Biochemist: Which surface of the target, a DUF2642 domain-containing protein from Bacillaceae, does this nanobody cover?

Target: MTKEIKIDNKKGGKKMNYDLFIVLSGLLGRTVTVSTDFAPVTGILSSIQFDYIVINEAAGTVVFVPTLAINSVREPI

Starting nanobody: QLQLQESGPGLVKPSETLSLTCTVSGGSVLSSNYFWSWIRQPPGKGLEWIGHIDHDEITKYNPSLKNRVTISVDTSKNQFSLKLSSVTAADTAVYYCARLLHPIHRVTSRGQGTLVTVSS

Structural biologist: A largely hydrophobic patch of strands and adjoining loops. All structures and binding outcomes here are computed, not measured. Numbering each chain sequentially, binder framework residues I39, L47, W49, N62 and P63 cover target D51, Y52, V62 and F64, while CDR3 follows the target strand from T61 to P66.

Biochemist: Binder I104 touches target F38, and binder R106 forms a salt bridge with target E57 while resting on T61 and V63. Does I104L+R106E disrupt association?

Structural biologist: Yes, predicted association is disrupted, and no reliable pose emerges. Glutamate probably repels target E57, though either substitution could contribute.

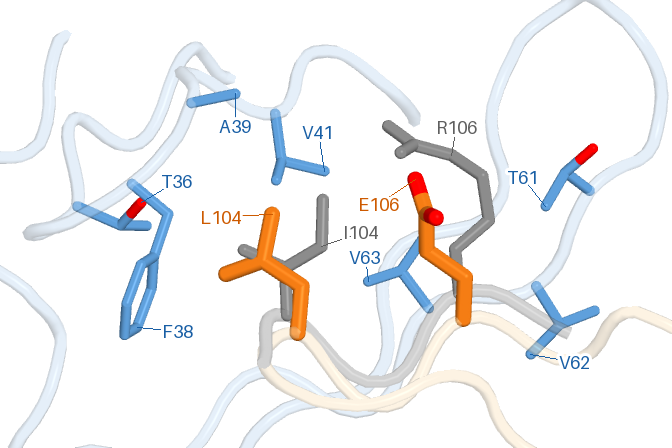
I104L+R106E near target F38, T61 and V63, with old side chains gray, new ones orange and target residues blue. The close-ups each come from a single predicted structure, whose polar contacts are dashed; some don't hold up in repeat predictions, and the text doesn't count them.

Biochemist: Binder V107 pairs backbones with target V62 and packs against V62 and F64. What's the effect of R106W+V107Y?

Structural biologist: Negative, strongly so in the prediction. Placement is uncertain. Tryptophan cannot form the salt bridge, and both rings may crowd the strand.

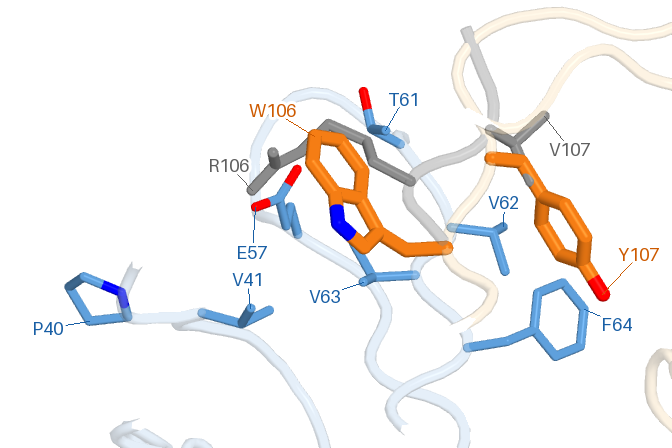
R106W+V107Y laid onto the parent's pose, beside target E57, V62 and F64.

Biochemist: Is binding worse or better with I104D+V107L, at the contacts with target F38, V62 and F64?

Structural biologist: Worse, as modelled, with no settled pose. Aspartate is probably a poor partner for the nonpolar ring of target F38.

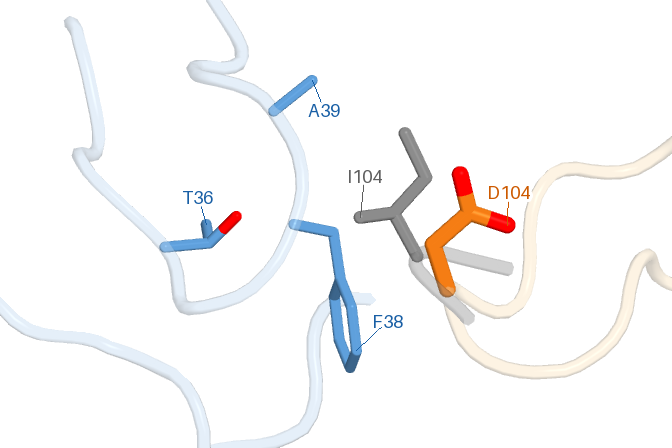
I104D near target T36, F38 and A39.

Biochemist: Binder L100 grazes target F64, while binder H105 pairs backbones with F64 and lies against F64 and P66. Assume L100F+H105F is introduced. Is binding predicted to drop?

Structural biologist: Yes, it's predicted to drop. The mutant has no dependable pose; perhaps the phenyl rings fit poorly around target F64.

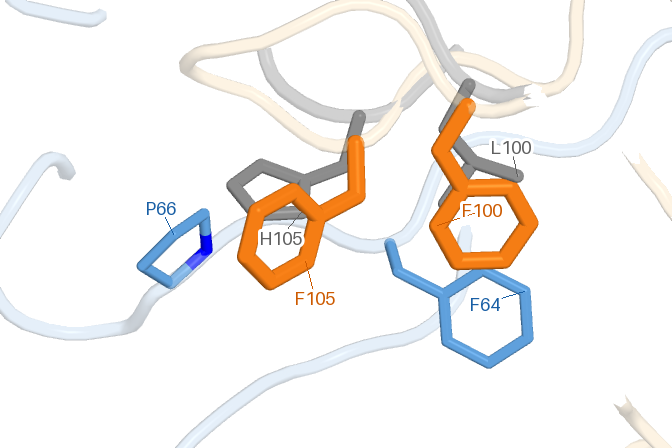
L100F+H105F near target F64 and P66.

Biochemist: Binder P103 and I104 both touch target F38. Is P103L+I104P something I'd regret ordering?

Structural biologist: Probably; predicted binding gets worse. The contacts are unresolved, but moving the proline may bend the loop unfavorably.

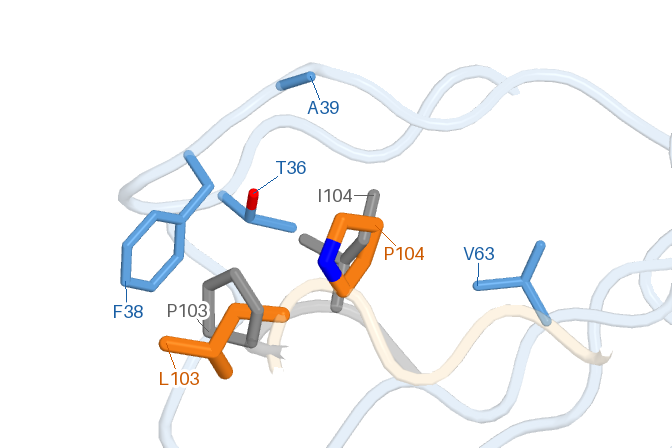
P103L+I104P near target F38 and V63.

Biochemist: Does P103G+H105R, at the contacts with target F38, F64 and P66, disrupt association?

Structural biologist: No, predicted association is greatly promoted, and this becomes the parent. Binder G103 only brushes target F38 and P66, R105 keeps histidine's contacts, and I104 gains target V63. Glycine may let the loop settle, or arginine's long chain may pack better; their contributions aren't separable.

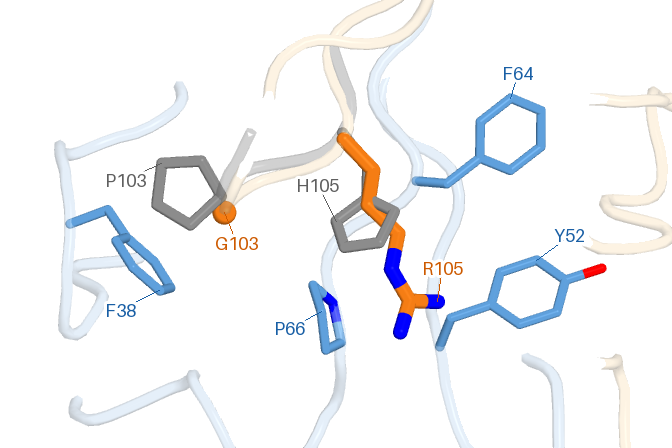
P103G+H105R near target F38, F64 and P66.

Biochemist: Binder R105 and V107 hydrogen-bond to the backbone of target F64 and V62. What's the effect of R105F+V107I?

Structural biologist: Strongly negative, by prediction. No trustworthy pose results, though altered side-chain shapes might disturb the strand pairing.

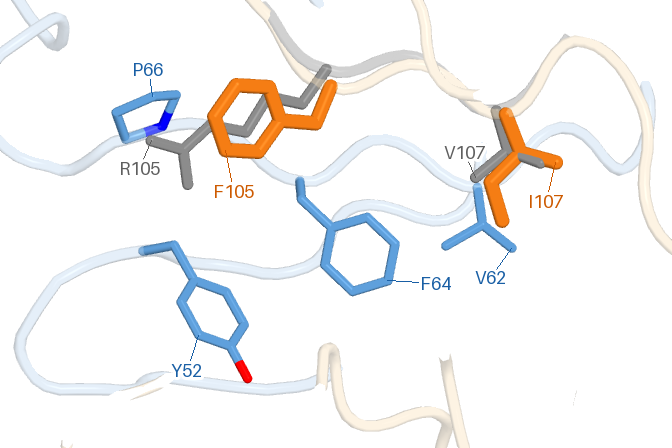
R105F+V107I near target V62, F64 and P66.

Biochemist: Binder L100 skims target F64, and R106 pairs with target E57. Is binding worse or better with L100I+R106L?

Structural biologist: Far worse, as computed, with no clear placement. Leucine cannot supply the positive charge, which plausibly matters.

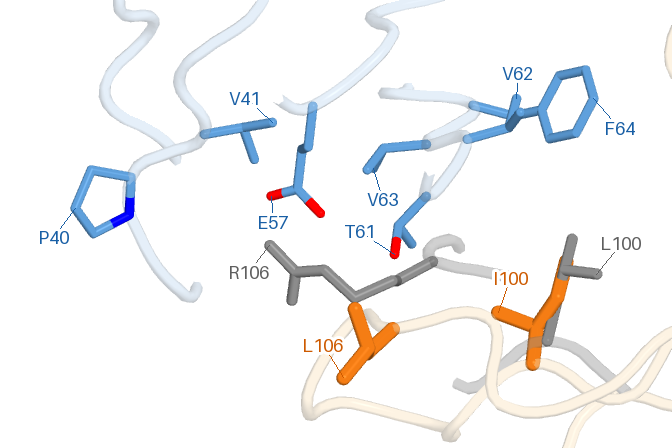
L100I+R106L laid onto the parent's pose, beside target E57, V63 and F64.

Biochemist: Binder I104 now touches target T36, F38 and V63, and V107 sits against target V62 and F64. With I104V+V107T, is binding predicted to drop?

Structural biologist: No, it's predicted to stay about level, so the parent stands. Binder V104 adds target V41. T107 keeps the backbone pairing and trades its packing for another hydrogen bond to target V62's backbone. Gains and losses may cancel.

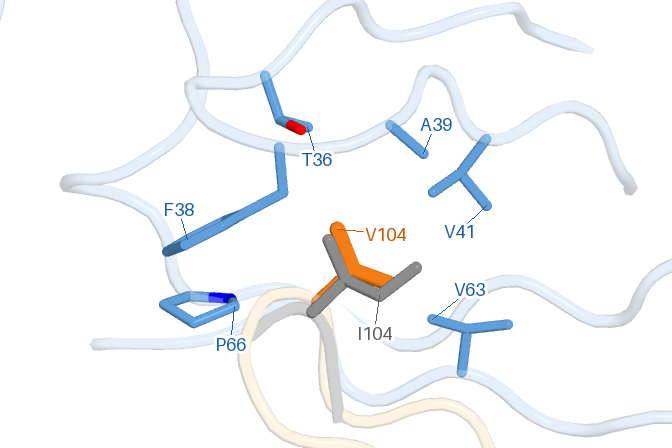
I104V near target F38, V41 and V63.

Biochemist: Would I regret ordering R106L+V107F, replacing the partners of target E57 and V62?

Structural biologist: Probably; expected binding gets much worse. The pose is undetermined, but losing the charge and adding bulk beside the paired backbones could both hurt.

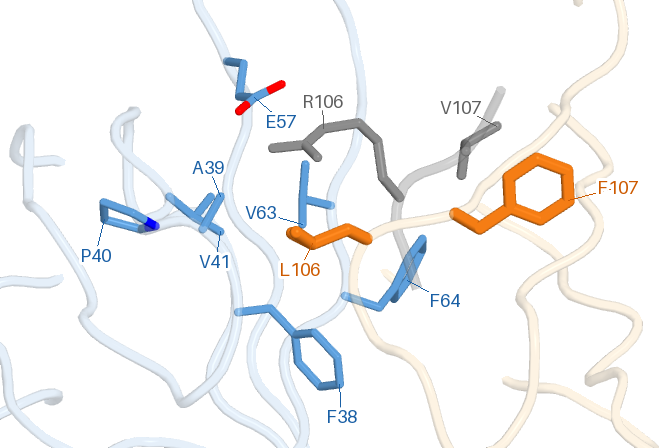
R106L+V107F near target E57, V63 and F64.

Biochemist: Binder G103 lightly contacts target F38 and P66, and R105 rests on target F64 and P66. Does G103Y+R105F disrupt association?

Structural biologist: Yes, severely, in the prediction. Without a credible pose, lost loop flexibility and lost arginine both remain possible causes.

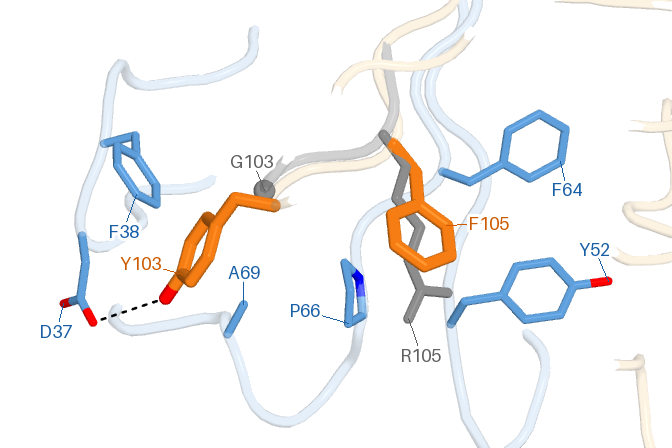
G103Y+R105F near target F38, F64 and P66.

Biochemist: Binder F35 in CDR1 and H102 in CDR3 make no consistent target contact. What's the effect of F35Y+H102A?

Structural biologist: Positive, as predicted, making this the parent. Neither new residue steadily touches the target, and binder I104 loses target V63, so the contacts don't explain the gain.

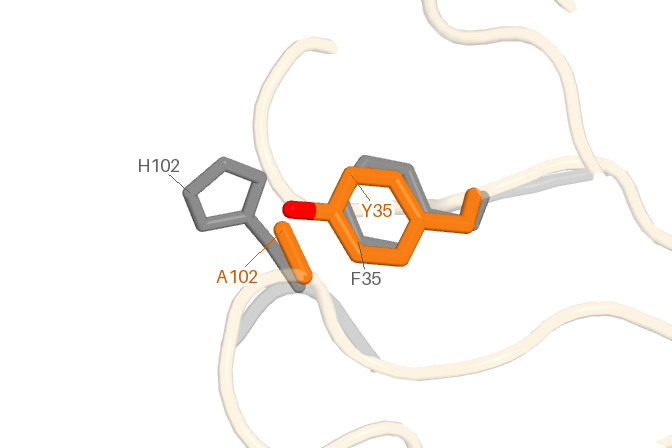
F35Y+H102A, with no target residue close enough to draw.

Biochemist: Binder W36 in CDR1 lacks a steady target contact, while R105 lies on target F64 and P66. Is binding worse or better with W36S+R105F?

Structural biologist: Far worse, as modelled. Binder F105 retains its backbone bond and packing with target F64 but loses P66. Binder I104 regains target V63, yet framework N62 loses its hydrogen bond to target Y52, and P63 leaves target F50. The whole nanobody may sit differently.

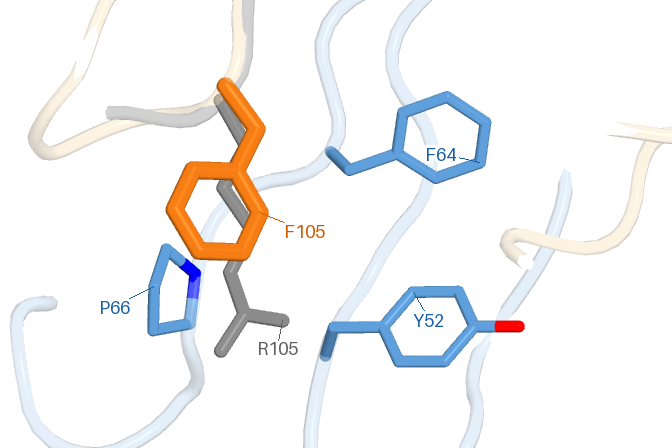
R105F near target Y52, F64 and P66.

Biochemist: Assume L100W+R105F, replacing a glancing contact and a close one with target F64. Is binding predicted to drop?

Structural biologist: Yes, it's predicted to drop sharply. There is no convincing pose; two aromatics might overcrowd that spot.

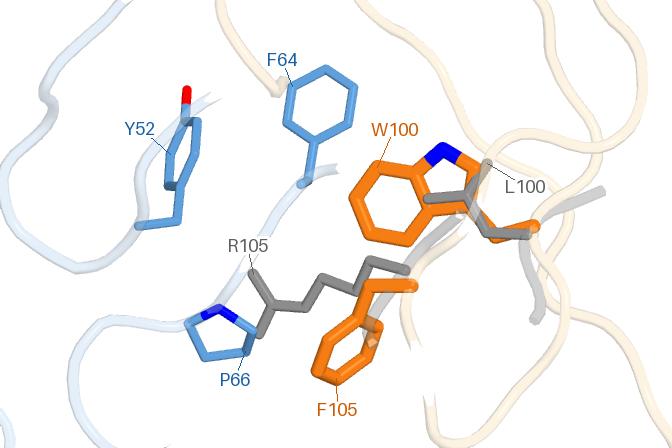
L100W+R105F near target Y52, F64 and P66.

Biochemist: Binder I104 currently touches target T36, F38 and V41, while W36 has no regular target partner. Would I regret ordering W36S+I104V?

Structural biologist: No, predicted binding improves, and this becomes the parent. Binder V104 exchanges target T36 for V63, R106 adds packing against target E57, and S36 makes no steady contact. Valine may suit this hydrophobic patch, but it gives no net gain alongside V107T, so it cannot take sole credit.

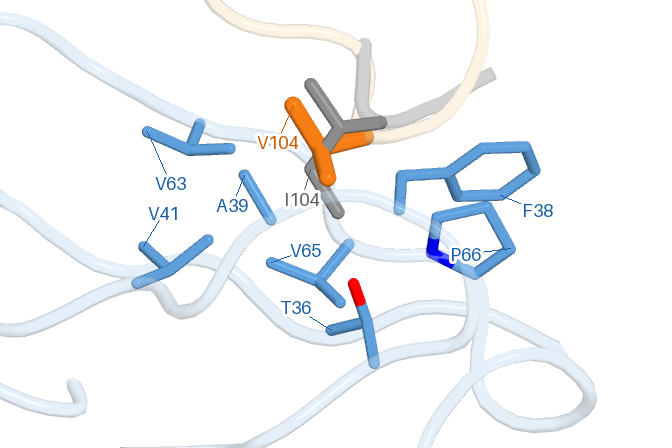
I104V near target F38, V41 and V63.

Biochemist: Binder G103 still brushes target F38 and P66, with R105 on target F64 and P66. Does G103K+R105F disrupt association?

Structural biologist: Yes, predicted association is badly disrupted. Binder K103 packs against target F38 and F105 keeps arginine's contacts, but V104 loses target V41 and V63, and binder P63 loses target F50. The substitutions may pull neighboring packing out of place.

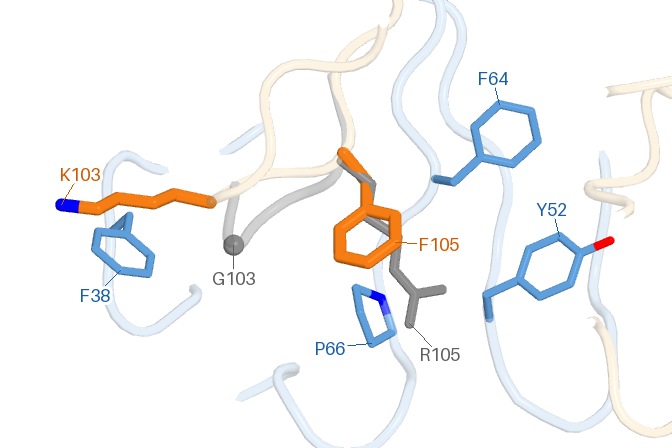
G103K+R105F near target F38, F64 and P66.

Biochemist: Which design comes out best overall?

Structural biologist: The one carrying F35Y+W36S+H102A+P103G+I104V+H105R, predicted to bind far better than the start, with a confidently modelled interface.

Its sequence: QLQLQESGPGLVKPSETLSLTCTVSGGSVLSSNYYSSWIRQPPGKGLEWIGHIDHDEITKYNPSLKNRVTISVDTSKNQFSLKLSSVTAADTAVYYCARLLAGVRRVTSRGQGTLVTVSS

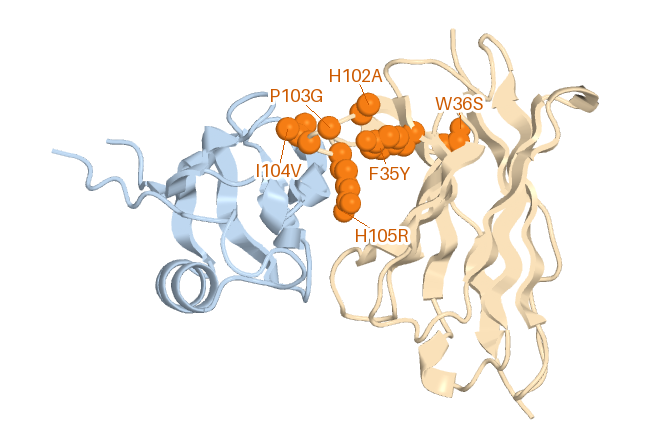
The final complex, with the target pale blue, the binder pale orange and side chains that differ from the start as orange spheres.

Biochemist: So what does this target want from a binder?

Structural biologist: The predictions favor a CDR3 whose positions 105 and 107 pair backbones with target F64 and V62. Around it, framework I39, L47 and W49 supply hydrophobic packing, N62 hydrogen-bonds to target Y52, and P63 meets target F50 and D51, though none of these framework positions is varied.

Within CDR3, they favor glycine at 103, a compact branched hydrophobe at 104 for target F38, V41 and V63, arginine at 105 over target F64 and P66, arginine at 106 for target E57, and valine at 107, where similarly sized threonine seems tolerated. They disfavor phenylalanine at 105, losing the positive charge at 106, enlarging 107, and aspartate or proline at 104. Because every mutant pairs its substitutions, each single-position preference remains an inference.